The target is a CopC domain-containing protein from Anaerolineales bacteria. The site on it is a patch of beta strands with an adjoining loop, and the binder is a nanobody (VHH) of 113 residues. Every structure and every effect on binding described here is a computational prediction, not a measurement.

Target sequence: MNRQKWILALALALLLAAWRPWAVQAHAVPVQSIPADGAVLTSSPKQVTVTFSNVLDPSGSQLVVYDRRGQKVDIGDCGVAAVDPTRKTLVTTLESDLPPGKYNIYWTSITDTEDVHDGHVVNGQLEFFIAEPPWLTFLKGVGIALGVATALGGWFGFMATRRQLKRLEQKLQGA

Starting nanobody: QVQLQESGGGLVQPGGSLRLSCAASGTIFSLGFMGWYRQAPGKERELVASIFSDGSTDYAESVEGRFTISRDNVKNTLYLQMNSLKPEDTAMYYCRDMFSDSWGQGTQVTVSS

Predicted complex (target, then binder):
Amino acid sequence: MNRQKWILALALALLLAAWRPWAVQAHAVPVQSIPADGAVLTSSPKQVTVTFSNVLDPSGSQLVVYDRRGQKVDIGDCGVAAVDPTRKTLVTTLESDLPPGKYNIYWTSITDTEDVHDGHVVNGQLEFFIAEPPWLTFLKGVGIALGVATALGGWFGFMATRRQLKRLEQKLQGA
Amino acid sequence: QVQLQESGGGLVQPGGSLRLSCAASGTIFSLGFMGWYRQAPGKERELVASIFSDGSTDYAESVEGRFTISRDNVKNTLYLQMNSLKPEDTAMYYCRDMFSDSWGQGTQVTVSS
């Protein structure tokens, strides 16, 4: 077997090893969420929706939402959103009137296709925050300002009293 | 279903250390989001430490700097290293798979002089 045949065989093997079929995105990963990842909200959201890059298997795909204390704040109704005909969106309802703080959205996606290769199940997390009302932040600032003013007034009153006592002591000694 | 089994609890003196283990098994397995909770008598169950899919961790203020959560993905085991234990740490400790909302049976930790 001559060198040309070996070179061609090696080149074909390398081309086949380097050739990747046109990859269809097999995994379903988040492409959009409401609340958005990292969002800072001014009010308690009623629900979480997460839209994925691929069609979801509704039996195994889910969202769970936890507060920073480890309490579950979704009501356990997670499902594929009926209003999304592409079946790529999970939705879950949250408890009402969630307090300010950090919240984590944990998701598991299972892709509903026959061509799924390795990594059929994917999971990850997103987060959002609920901010304190602006008026509460203002009231805390007013409270701090009043505390500082009281302390400064007390200090100035103390210093003024000391000056008055010192002047009186000088008068008595001079007499 | 995810099955969780805690071990490593016991009686220890104040200032001592314990290492809790949580062995996970079952058809739906996710060490990607796990937590340790504790419940003292007459109190609500509270989150002590959590570990996320990216390996980041979060701790309750009462245990920050004293407790360390970790996991071994080869053994499918979650750990809680508890150092500088105080009598206030006395509680039943539970492992939770926070995705499946599955709990272990708990392991008792008692810190007394």
């Amino acid at each position: 077997m001559n060198r040309q045949k070996w070179i061609l065989a090696l080149a074909l093997a390398l081309l086949l090893a380097a050739w990747r079929p046109w990859a269809v995105q097999a995994h379903a990963v988040p492409v959009q969420s409401i609340p958005a990842d990292g969002a800072v909200l001014t009010s308690s959201p009623k629900q979480v929706t997460v839209t994925f890059s691929n069609v979801l298997d509704p039996s195994g795909s889910q969202l769970v939402v936890y507060d920073r204390r480890g309490q579950k704040v979704d009501i356990g109704d997670c499902g594929v959103a009926a209003v999304d005909p592409t079946r790529k969106t999970l939705v879950t309802t949250l408890e009402s009137d969630l307090p300010p703080g950090k919240y984590n959205i944990y998701w598991t996606s299972i892709t509903d296709t026959e061509d799924v290769h390795d990594g059929h199940v994917v999971n990850g997390q997103l987060e959002f925050f609920i901010a304190e009302p602006p008026w509460l932040t203002f009231l805390k600032g007013v409270g701090i300002a009043l505390g500082v003013a009281t302390a400064l007034g007390g200090w100035f009153g103390f210093m003024a009293t000391r000056r008055q006592l010192k002047r009186l002591e000088q008068k008595l000694q001079g007499a | 279903q995810v099955q969780l089994q805690e071990s490593g609890g016991g009686l220890v003196q104040p200032g001592g250390s314990l290492r809790l283990s949580c062995a996970a098994s079952g058809t739906i397995f996710s060490l990607g989001f796990m937590g340790w909770y504790r419940q003292a008598p007459g109190k609500e169950r509270e989150l002590v430490a959590s570990i996320f899919s990216d390996g980041s961790t979060d701790y309750a203020e009462s245990v920050e700097g004293r407790f360390t959560i970790s996991r071994d993905n080869v053994k499918n085991t979650l750990y809680l290293q508890m150092n500088s234990l105080k009598p206030e740490d006395t509680a039943m400790y539970y492992c939770r798979d926070m995705f499946s909302d599955s709990w272990g049976q708990g392991t008792q930790v008692t810190v007394s002089s």

Residues are numbered sequentially along each chain, not by an antibody scheme. The target's strands offer the aromatic rings of Tyr66 and Tyr106, the small hydrophobic Val64, and polar residues such as Gln62, Asn123 and Gln125. Its loop carries Arg68, Arg69, Gly70 and Lys72. The nanobody meets this surface with its three binding loops, CDR1 to CDR3, and part of its framework. Each mutant is made from the working design, the best version so far, and compared with it.

The first edit is Met98→Ile, in CDR3. The methionine rests against the target's Tyr66 and hydrogen bonds to it through its own backbone. Predicted binding moves downward, so methionine stays. The mutant has no reliable modelled position on the target, which leaves no new contacts to read. Isoleucine branches close to the backbone and may fit poorly where the main chain must approach the tyrosine.

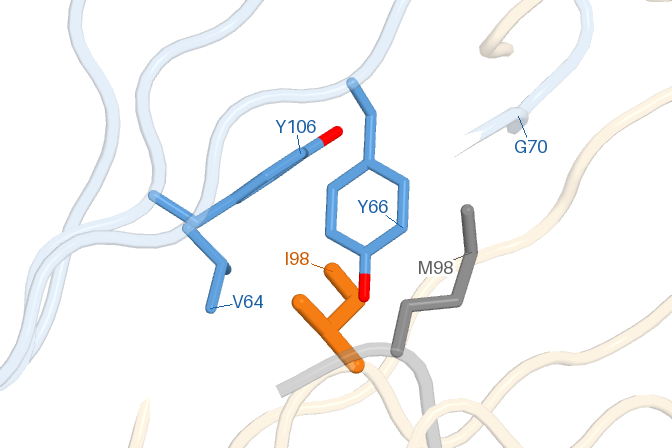
Met98→Ile, with the old side chain in gray, the new one in orange, and target residues Val64, Tyr66, Gly70 and Tyr106 in blue. These views use one predicted model apiece and draw its polar contacts as dashes; the text follows the consensus of the predictions, so the two can differ.

Phe52→Asn changes a CDR2 ring that lies against the target's Tyr106 and Gln125. This mutant is predicted to be a stronger binder, and it becomes the working design. The asparagine only grazes those residues, while the binder's Phe29 picks up contact with the target's Ile110. The ring may have been crowding this spot, with a smaller, polar side chain letting the nanobody settle more comfortably.

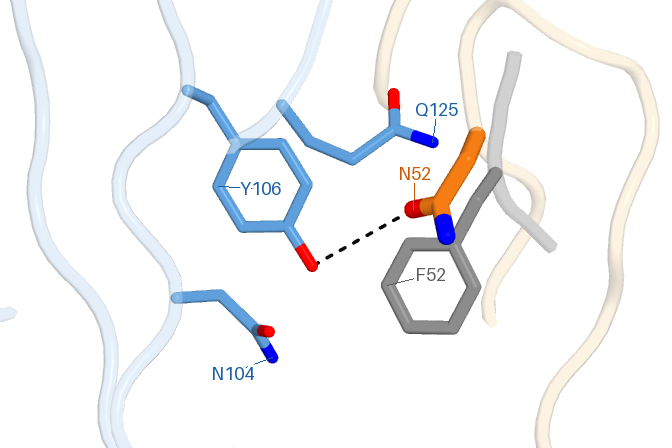
Phe52→Asn beside target residues Asn104, Tyr106 and Gln125.

Further along CDR2, Asp54→Tyr replaces a residue with no lasting contact to the target. The binding outlook is likely neutral, and aspartate is retained. The tyrosine hydrogen bonds to the backbone of the target's Asn123 and leans on its Gly124, but the binder's Phe29 loses touch with target Ile110. The gain and the loss may simply cancel.

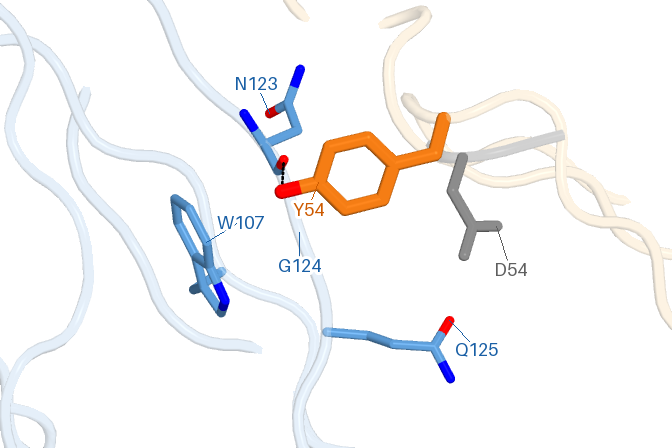
Asp54→Tyr with target residues Trp107, Asn123, Gly124 and Gln125.

Asn52→Tyr puts a ring where the asparagine just brushes the target's Tyr106 and Gln125. The predicted direction for binding is downward, and Asn52 stays. The tyrosine does press against both residues, and it hydrogen bonds to Tyr106 as well. Since phenylalanine also trails asparagine here, aromatic bulk at this position seems to cost more than its contacts repay.

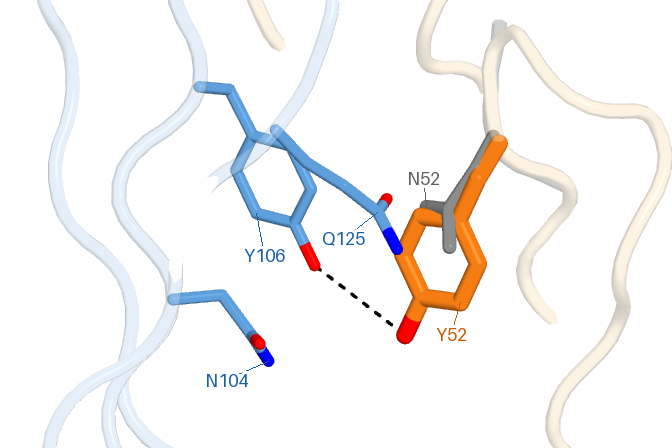
Asn52→Tyr near target residues Asn104, Tyr106 and Gln125.

In CDR3, Phe99→Met alters a residue that spreads across the target's Gln62, Val64, Tyr106, Trp107 and Thr108, with a hydrogen bond from its backbone to Gln62. The mutant is predicted to bind far more strongly than the working design, and takes its place. Methionine keeps the hydrogen bond and all of those neighbors except Thr108. A plausible reason for the gain is that a slim, flexible hydrophobic chain can follow this surface better than a rigid ring.

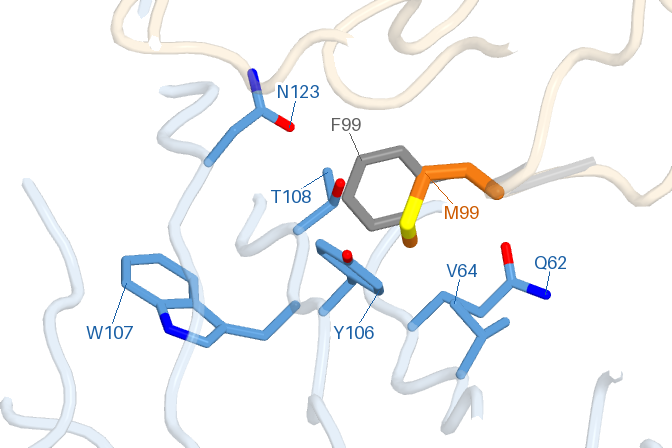
Phe99→Met among target residues Gln62, Val64, Tyr106, Trp107 and Thr108.

Arg96→Glu reverses a charge in CDR3, where the arginine lies against the target's Tyr66 and hydrogen bonds to the backbone of its Gly70. The computed outlook is negative, so the edit is dropped. Glutamate touches Tyr66 and hydrogen bonds to it, but the bond to Gly70 is gone. Elsewhere, binder Phe33 gains contact with target Gln125, and binder Met98 with target Tyr106. A carboxylate may be costly to bury here, even with a positively charged target loop nearby.

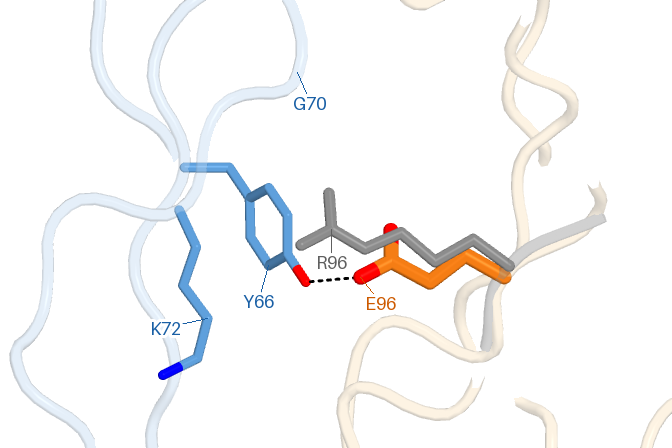
Arg96→Glu with target residues Tyr66, Gly70 and Lys72.

Arg96→Leu puts a hydrophobic side chain in place of that same link to the target's Tyr66 and Gly70. Predicted binding shows no clear movement, and arginine remains. Leucine stays against Tyr66 but cannot form the hydrogen bond, while binder Phe29 reaches target Gly60 and binder Met98 reaches target Tyr106. This suggests that the bond to Gly70 can be spared if the replacement fits well and other contacts compensate.

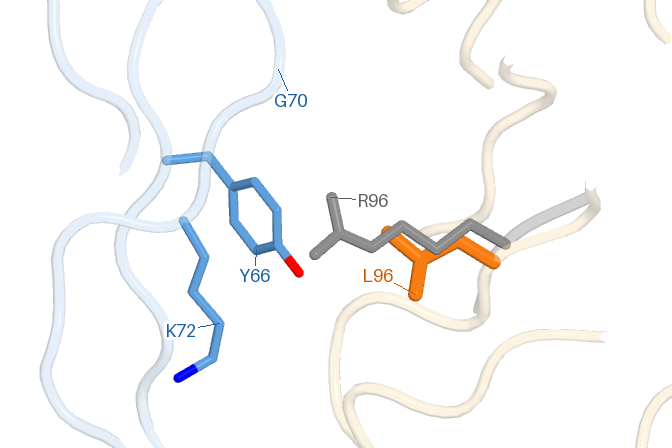
Arg96→Leu with target residues Tyr66, Gly70 and Lys72.

Asp101→Trp, also in CDR3, replaces an acidic residue that sits against the target's Lys72. This mutant is expected to be a far weaker binder than the working design and is set aside. Tryptophan still touches Lys72, and the binder's Arg45 gains a backbone hydrogen bond to target Gln71. However, binder Leu47 comes away from target Arg69, and binder Arg96 loses its hold on target Tyr66 and Gly70. The large ring probably disturbs how the nanobody sits on the loop, and it also removes a negative charge beside the lysine.

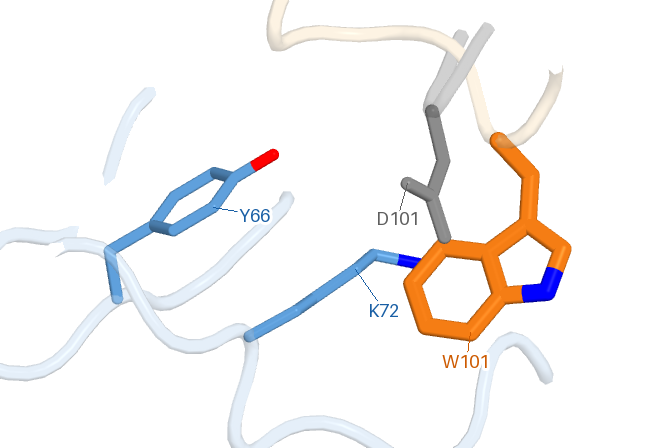
Asp101→Trp next to target residues Tyr66 and Lys72.

Met99→Leu exchanges one hydrophobic side chain for another of similar size. The methionine touches the target's Gln62, Val64, Tyr106 and Trp107. The predicted outlook for binding is negative, and methionine is kept. Leucine preserves the backbone hydrogen bond to Gln62, but its side chain leaves that patch for the target's Asn123. Being hydrophobic is apparently not enough, and the forked end may not fit where an unbranched chain does.

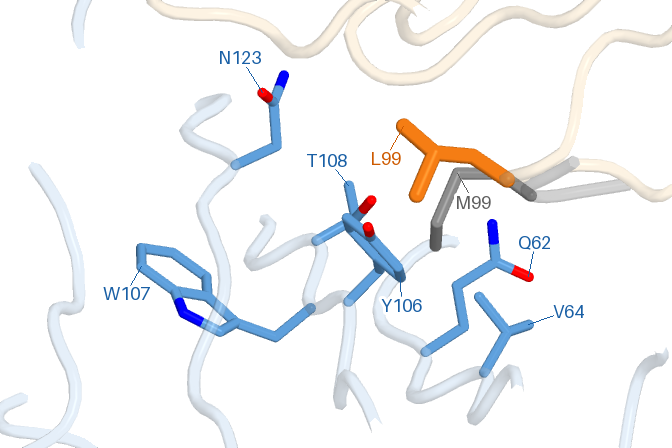
Met99→Leu among target residues Gln62, Val64, Tyr106, Trp107 and Asn123.

In CDR1, Phe33→Ile changes a ring that rests on the target's Tyr106. Predicted binding moves upward, and the edit joins the working design. Isoleucine keeps the contact with Tyr106, and the binder's Asn52 now settles against that tyrosine too. The smaller side chain may supply the same hydrophobic cover while leaving room for its neighbor to close in.

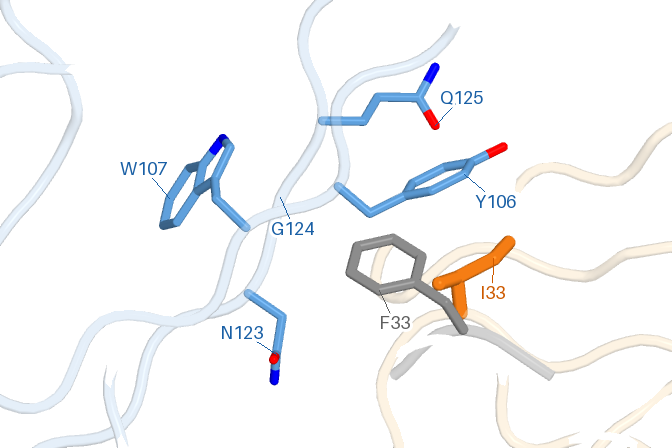
Phe33→Ile with target residues Tyr106, Trp107, Asn123 and Gln125.

Met99→Tyr returns to the CDR3 residue nestled among the target's Gln62, Val64, Tyr106 and Trp107. The mutant is computed to be a far weaker binder, so the working design is unchanged. No dependable bound arrangement emerges, and contacts therefore cannot explain the drop. It does agree with phenylalanine's poor showing against methionine: a rigid ring seems ill suited here, and a hydroxyl makes it longer still.

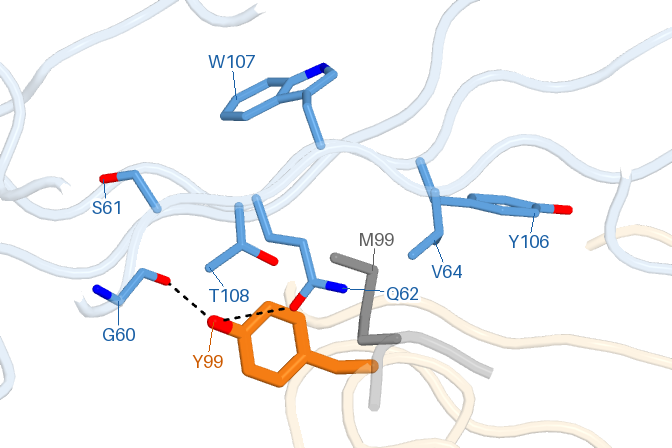
Met99→Tyr among target residues Gln62, Val64, Tyr106, Trp107 and Thr108.

Arg96→Phe offers an aromatic side chain where arginine contacts the target's Tyr66 and bonds to its Gly70 backbone. The predicted outlook is strongly negative, and arginine stays. The mutant cannot be placed on the target with confidence. Leucine gives up the same hydrogen bond without a clear penalty, so the width and stiffness of the ring are the likelier problem.

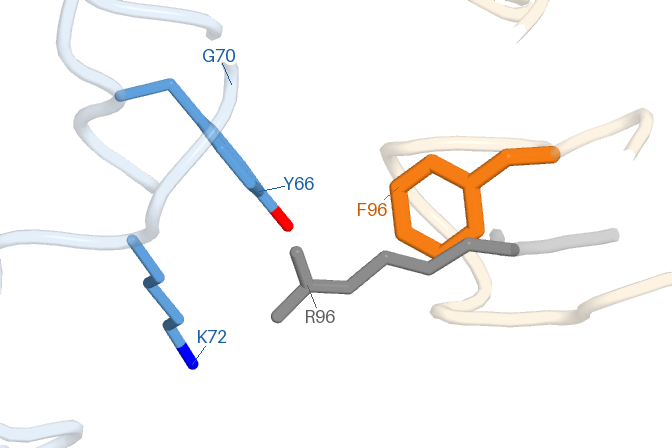
Arg96→Phe with target residues Tyr66, Gly70 and Lys72.

Asn52→Ser shortens a CDR2 residue that by now rests on the target's Tyr106 and hydrogen bonds to its Gln125. Predicted binding stays about level, and asparagine is retained. Serine gives up those interactions and makes only glancing contact with Gln125. Set beside the results for phenylalanine and tyrosine, this suggests that small size matters more here than any particular bond.

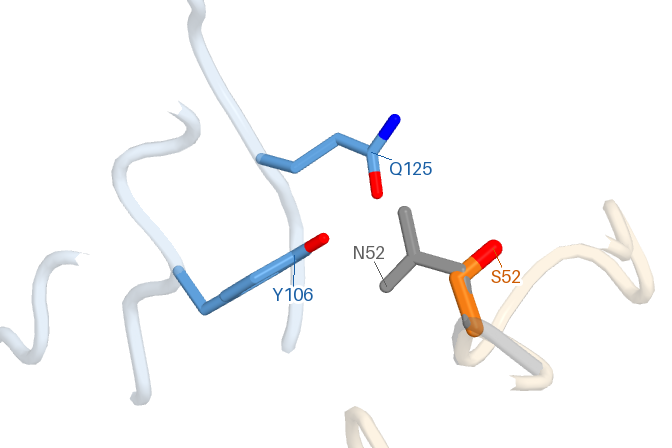
Asn52→Ser beside target residues Tyr106 and Gln125.

Met99→Ile brings a branch close to the backbone at the position touching the target's Gln62, Val64, Tyr106 and Trp107. This mutant is predicted to bind more weakly than the working design and is not kept. The backbone bond to Gln62 survives, but the side chain reaches only Tyr106. Binder Arg45 gains a backbone bond to target Gln71 and binder Met98 meets target Tyr106, while binder Asn52 and Asp101 part from target Tyr106 and Lys72, respectively. As with leucine, a branched chain seems unable to match methionine's reach.

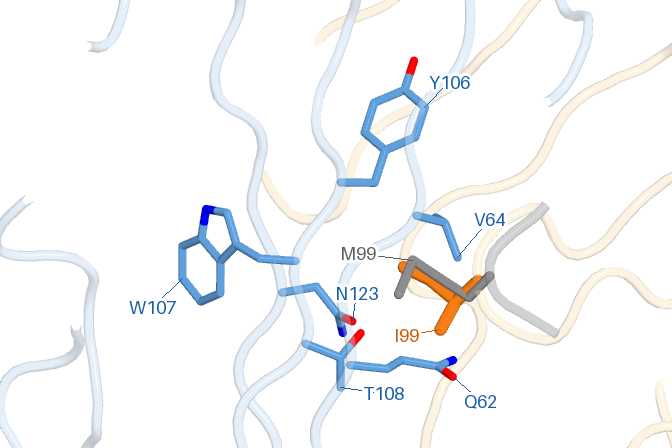
Met99→Ile among target residues Gln62, Val64, Tyr106 and Trp107.

Ser53→Asn enlarges a CDR2 residue that touches the target's Asn123. The computed binding outlook is neutral, and serine stays. The new side chain touches the same partner, while the binder's Asn52 slips off target Tyr106. The added amide appears to find nothing further to hold.

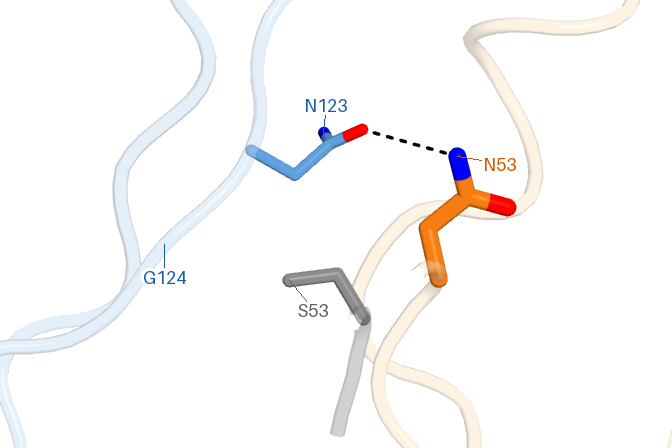
Ser53→Asn near target residues Asn123 and Gly124.

Phe29→Glu places a charge in CDR1, where the phenylalanine now lies against the target's Val121. Predicted binding moves in neither direction to any clear degree, so phenylalanine remains. Glutamate makes no lasting contact with the target, and binder Asn52 again loses its contact with target Tyr106. The binder's Phe29 has changed partners from one mutant to another, which fits a peripheral residue that contributes little.

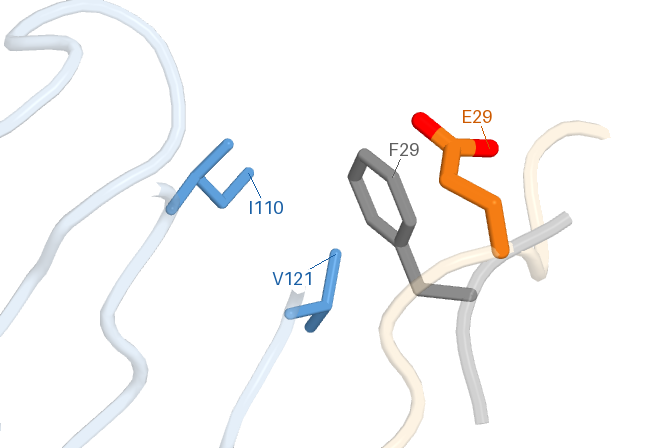
Phe29→Glu near target residues Ile110 and Val121.

The best design overall carries Phe33→Ile, Phe52→Asn and Phe99→Met, each of which replaces a phenylalanine with something smaller. It is predicted to bind far better than the starting nanobody, and its interface is modelled with confidence.

Final nanobody: QVQLQESGGGLVQPGGSLRLSCAASGTIFSLGIMGWYRQAPGKERELVASINSDGSTDYAESVEGRFTISRDNVKNTLYLQMNSLKPEDTAMYYCRDMMSDSWGQGTQVTVSS

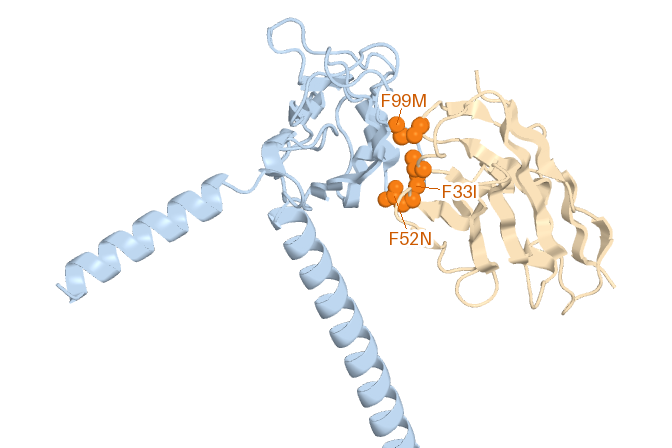
The whole final complex, with the target in pale blue, the binder in pale orange, and the side chains that differ from the start as orange spheres.

The predictions favor a binder that fits this site closely without extra bulk, with CDR3 carrying much of the interface. Binder position 99 does best with flexible, unbranched methionine, lying across the target's Gln62, Val64, Tyr106 and Trp107. Methionine is also preferred to isoleucine at binder position 98, against target Tyr66. The binder's Arg96 links that tyrosine to target Gly70, although leucine is tolerated, and the small, acidic Asp101 suits the spot beside target Lys72. The framework's Tyr37 and Leu47 also hold the target's loop, but neither is varied here.

Around the target's Tyr106, the predictions favor a compact hydrophobic residue at binder position 33 and a small polar one at 52. Binder positions 29, 53 and 54 are indifferent to the edits tried. The things to avoid in the binder are aromatic rings at 52, 96, 99 and 101, branched side chains at 98 and 99, and a negative charge at 96.